Client: The target is a 2'-5' RNA ligase family protein from Microbacteriaceae.

Target sequence: MRSVEVLLDPESDARVRGQWEALEAAGIPSLALHTSDSNRPHLTLVAGAELTAPEPGSLGPLPTTVDLGAVLLFPHAGRFVLAWGVVRSPALDALHARATRLIPGGVETSLPDAWTPHISIARRLRAEQLGAAVPLLGEPFSAGLAGVRFWNGDTRTLTDL

Starting minibinder: MLELRKLSSGELIIILFPDDRKHLSKKQIKILKEIEDDPEKFIKKQPKYIEEGGTLIFYVEDD

Computed backbone of the complex, before any changes:
Amino acid sequence: MRSVEVLLDPESDARVRGQWEALEAAGIPSLALHTSDSNRPHLTLVAGAELTAPEPGSLGPLPTTVDLGAVLLFPHAGRFVLAWGVVRSPALDALHARATRLIPGGVETSLPDAWTPHISIARRLRAEQLGAAVPLLGEPFSAGLAGVRFWNGDTRTLTDL
Amino acid sequence: MLELRKLSSGELIIILFPDDRKHLSKKQIKILKEIEDDPEKFIKKQPKYIEEGGTLIFYVEDD
């Protein structure tokens, strides 16, 4: 799997990582289990099996911030993904539209009408874990954006965009 | 109450708004367990939904 991913600024990154760590401290598995340097909070613009990295800088400007408002649960393989929902805005939609134009071959959930912007907190949770997990995300907040990367899961490599 | 959306892609999403995320009731957890076990069977049992642009929106009561 390959993806184009927006990163958070250092303060927002640390805050989301703090939520990852709070889940781990409560005995609930989170994305903090992954120790790779590539393991960072992010917002995926486009994902697909055969994506090609665009030229660095070609995606244009990022919104300065995004709002993390609702909490999302995605049923997947008999479990749930727990994530912050990212509020759509004209600037975010424009970025996403540029990404999908420049990087064809995204999965159906990357298409403009089917895209649900989110930042994952934990995967493979059971319903019984959600009562303790959800409150640990804390209050809605605005997250700063800083940087874009291309993840190639086939080669396990990152490219700064 | 839980808000569920089935997107045109077939993806199912459960949305917890700020008031709902402060705590999940035992009834909400039981509904989430039903979704965990068989999301398609759960959706087929829902009596009401709104359709917007290819997305089905379900408001599941936790009575």

Consultant: All structures and binding effects here are computed predictions, best read as informed guesses rather than measurements.

Client: What do I13V and I15V do in the binder's second strand?

Consultant: The variant ranks about level with the start, which remains the working design. V13 keeps target L72 and F74 but no longer reaches T116, while V15 still rests on target L72. Shorter hydrophobic side chains seem sufficient here.

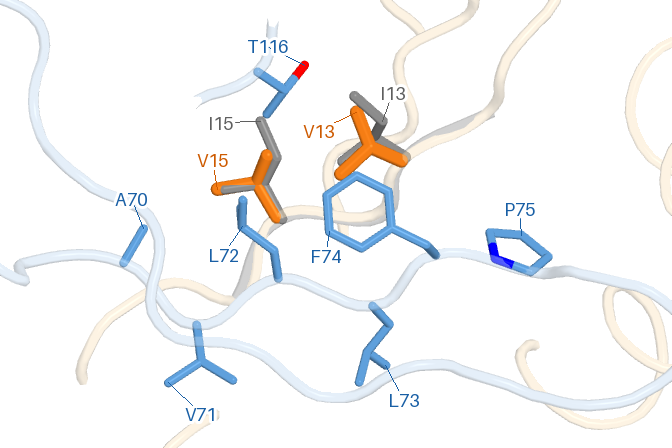
I13V and I15V near target L72, F74 and T116, with old side chains gray, new ones orange and target residues blue. Throughout, dashed lines are the polar contacts of just the one model drawn; some don't hold up in repeat predictions, and the text doesn't count them.

Client: What about I14R with R21I?

Consultant: It ranks far lower, and the binder has no reliable placement. Originally, I14 touches target L73 and F80, while binder R21, in the first helix, meets target V71, W84 and V134 and hydrogen-bonds to the G138 backbone. A charge among nonpolar residues, the loss of that bond, or both could be responsible.

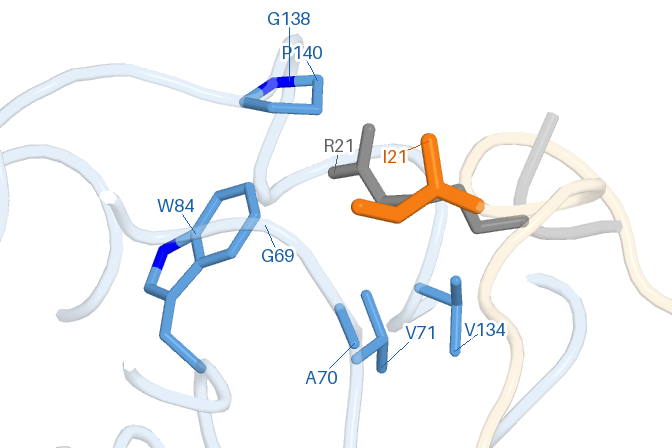
R21I near target V71, W84, V134 and G138.

Client: And I15L with L32A?

Consultant: That pair is predicted to weaken binding. L15 still touches target L72, but A32, in the second helix, keeps target F80 and loses L73. Binder I35 also leaves F80, so alanine may underfill this hydrophobic patch.

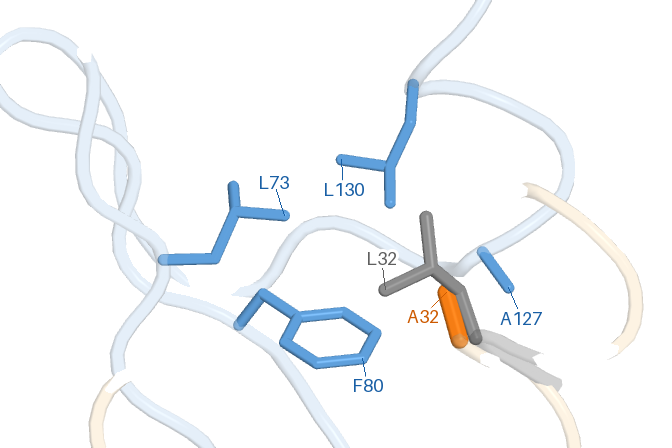
L32A near target L73 and F80.

Client: How do I13W, I14W and R21V fare?

Consultant: They rank lower, and the binder shifts. W13 moves from target L72, F74 and T116 to P75. W14 takes over target F74 and T116, hydrogen-bonding to the latter, but loses the backbone bond to L73. V21 retains only target V71. The bulky rings plausibly disrupt the pairing of binder and target strands.

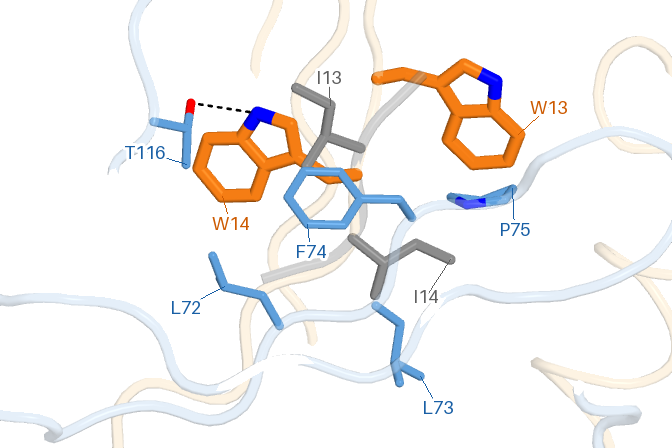
I13W and I14W near target L73, F74, P75 and T116, with the old binder laid onto the new pose.

Client: Suppose I15V comes with I35N?

Consultant: Predicted binding is much weaker. V15 keeps target L72, but the second helix loses I35's hold on target P75 and F80, where polar asparagine makes no lasting contact. Since I15V appeared harmless earlier, I35N is the likelier cause.

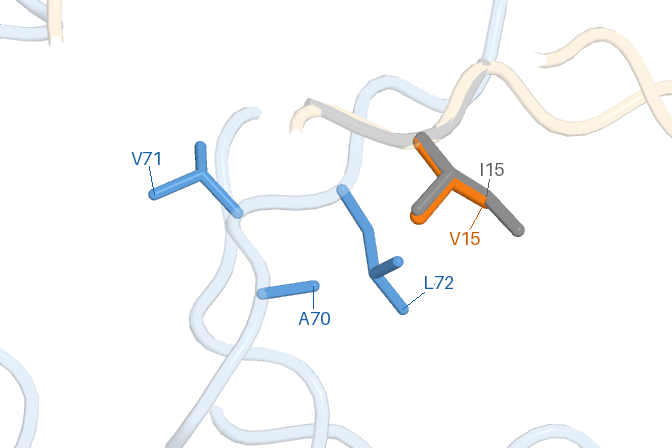
I15V near target A70, V71 and L72.

Client: What happens with I29L and L32D?

Consultant: The ranking falls sharply, with no dependable pose. Binder I29 only grazes the target around A127 to G131, whereas L32 sits against target L73 and F80. Burying aspartate there would probably be costly, though neither edit is isolated.

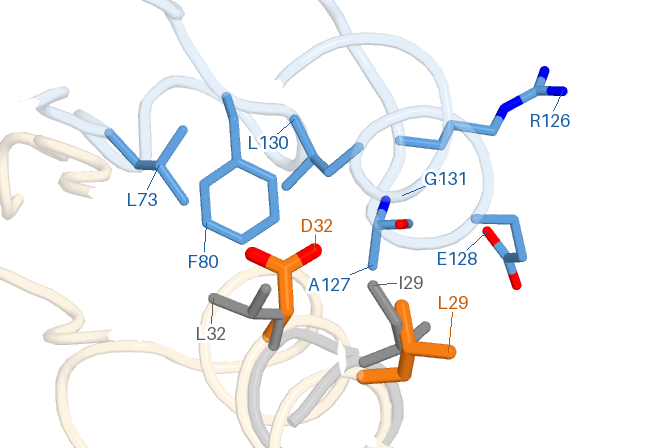
L32D and I29L near target L73, F80, A127 and L130, with the variant laid onto the earlier pose.

Client: What about I14M, L16M and E36L?

Consultant: Together they are expected to weaken binding. Both methionines keep their backbone hydrogen bonds, but M14 loses target F80 and M16 loses packing with target V71 and L73. In the second helix, L36 gives up target R126 and a bond to the A127 backbone, keeping F80 and adding P75, G78 and R79. Binder I35 loses its contacts, so the new packing may come at its expense.

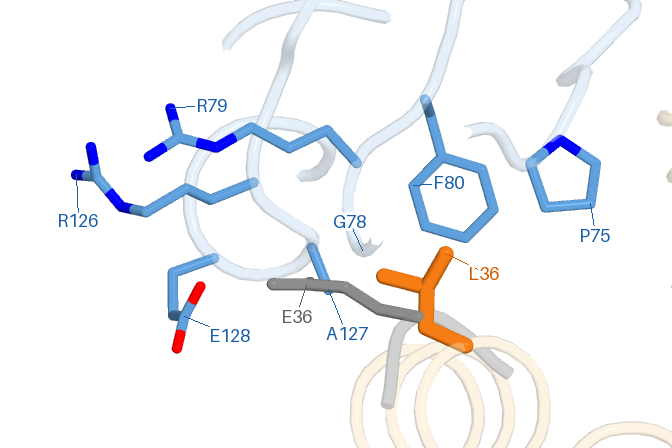
E36L near target P75, F80, R126 and A127.

Client: And I14V, K33E and E61D?

Consultant: The ranking hardly moves, so they are not carried forward. V14 loses target F80 but keeps its packing and backbone bond with L73. E33 touches target A127 as lysine did, and binder position 61 has no steady contact either way.

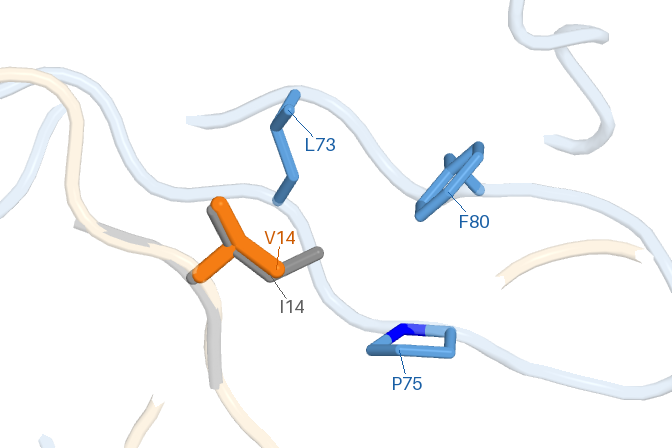
I14V near target L73, P75 and F80.

Client: How about L7M with L16S?

Consultant: This variant ranks lower. Position 7, in the binder's first strand, only brushes the target near A114 with either residue. S16 keeps the backbone bond to target V71 but loses leucine's packing on V71, L73 and V134, suggesting that strand pairing needs hydrophobic support.

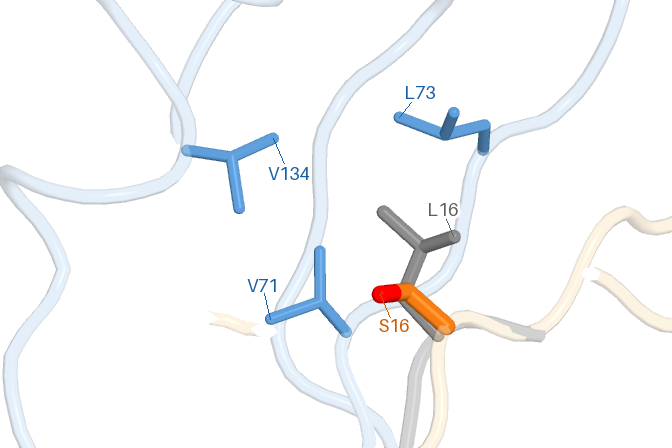
L16S near target V71, L73 and V134.

Client: What if I13L accompanies L32I?

Consultant: The prediction is weaker binding. L13 keeps target F74 and T116 but loses L72. I32 adds target L130 to L73 and F80, yet binder I35 comes away from target P75 and F80. Both edits preserve size and hydrophobicity, so branching shape probably matters.

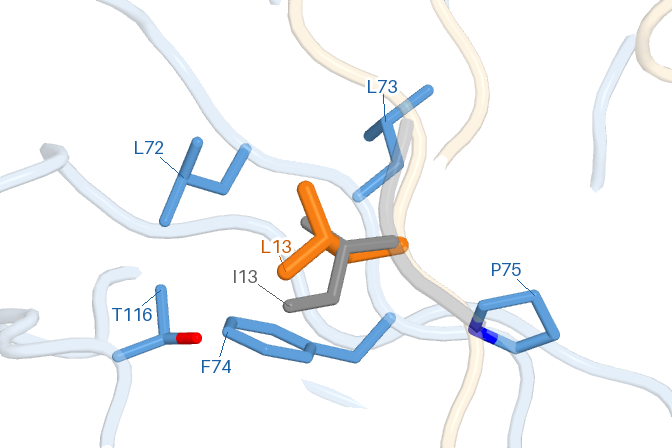
I13L near target L72, F74 and T116.

Client: What do S8P, E11Q and I13V give?

Consultant: They rank higher, and this variant becomes the working design. Binder loop residue 8 goes from skimming the target to resting on A114, which binder L7 now meets too. Q11 keeps target F74 and T109 without glutamate's charge, and V13 again keeps target L72 and F74 while losing T116. Proline may steady the loop, and I13V looked neutral before, but no single edit can claim the gain.

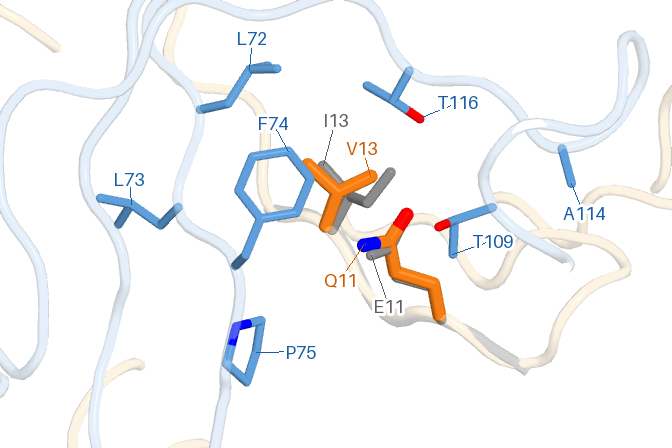
I13V and E11Q near target L72, F74, T109 and T116.

Client: On that background, what about L16Y and R21L?

Consultant: They are predicted to weaken binding. Y16 keeps target V71 and V134 but loses L73. L21 touches only target E139, giving up arginine's packing on V71, W84, V134 and P140 and its bond to the G138 backbone. Either loss could matter, and a new salt bridge from binder E36 to target R126 does not compensate.

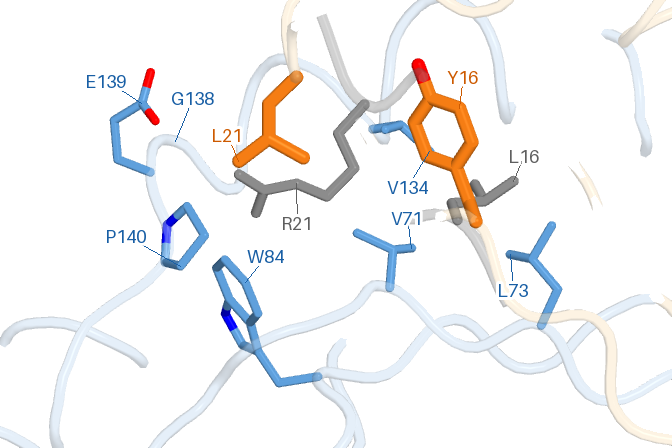
R21L and L16Y near target V71, L73, G138 and E139.

Client: And F17D with Y49P?

Consultant: This pair is predicted to strengthen binding and joins the working design. Both sit in binder loops, with no steady target contact before or after, so contacts do not explain the result. An effect on the binder's own fold is possible.

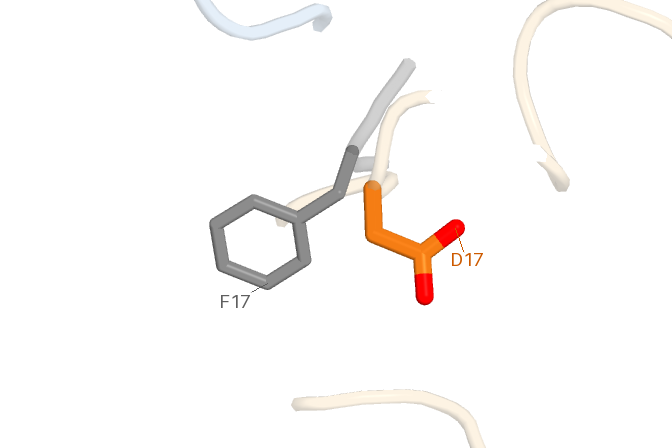
F17D, with no target residue close enough to be drawn.

Client: How do L12F, I14V and I15V compare?

Consultant: Predicted binding is essentially unchanged, and the working design stands. F12 rests on target P75 as leucine did, V14 keeps its packing and backbone bond with target L73, and V15 keeps target L72. The larger ring brings no evident benefit.

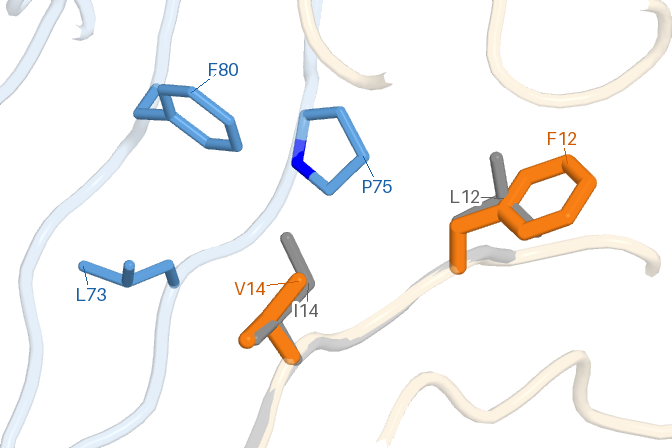
I14V and L12F near target L73, P75 and F80.

Client: What about L12D and R21Q?

Consultant: They rank about the same and are not adopted. D12 still touches target P75, so this position seems to tolerate charge. Q21 keeps target V71 and adds A70, but loses P140 and the G138 backbone bond. That bond therefore looks dispensable, at least in this combination.

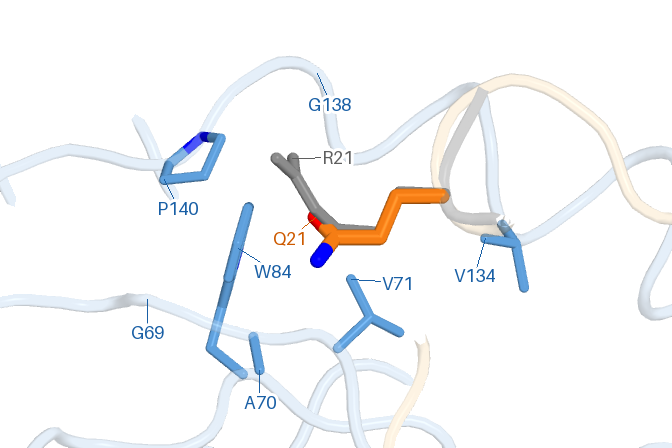
R21Q near target A70, V71, G138 and P140.

Client: And L12K with L32K?

Consultant: The variant ranks much lower, and no trustworthy pose emerges. The original leucines lie against target P75 and against target L73 and F80, respectively. Position 12 has already accepted a charge, albeit the opposite one, so lysine in the hydrophobic site at 32 is the stronger suspect.

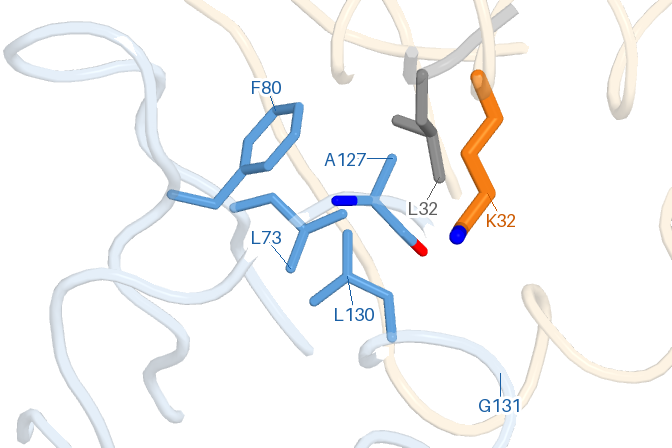
L32K near target L73, F80 and L130, with the variant laid onto the earlier pose.

Client: Which design is best overall?

Consultant: The one carrying S8P, E11Q, I13V, F17D and Y49P. It ranks higher than the start, and its interface is confidently predicted.

Final sequence: MLELRKLPSGQLVIILDPDDRKHLSKKQIKILKEIEDDPEKFIKKQPKPIEEGGTLIFYVEDD

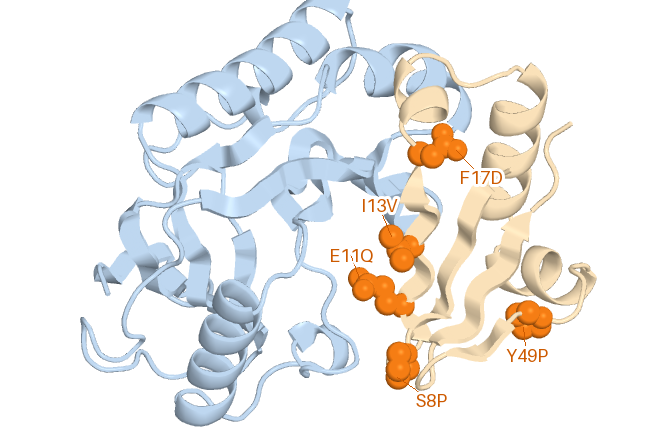
The final complex, with the target pale blue, the binder pale orange and side chains changed from the start as orange spheres.

Client: So what does this target want from a binder?

Consultant: The predictions favor a strand whose backbone pairs with target V71 and L73 through binder positions 16 and 14. They favor isoleucine or valine at binder positions 13 to 15, against target L72, L73 and F74, and leucine at 16, reaching target V134. From the second helix, binder L32 and I35 should cover the hydrophobic patch of target L73, P75 and F80, with binder E36 beside target R126.

Binder position 21 seems to suit a long polar residue, arginine or glutamine, while 12 accepts varied chemistry. P8, Q11, D17 and P49 are worth keeping, though their separate contributions are unknown.

Because edits come in groups, the warnings are inferences: avoid charge at binder position 14, tryptophans at 13 and 14, replacing L16 or L32, a polar residue at 35, and hydrophobic substitutes at 21 or 36.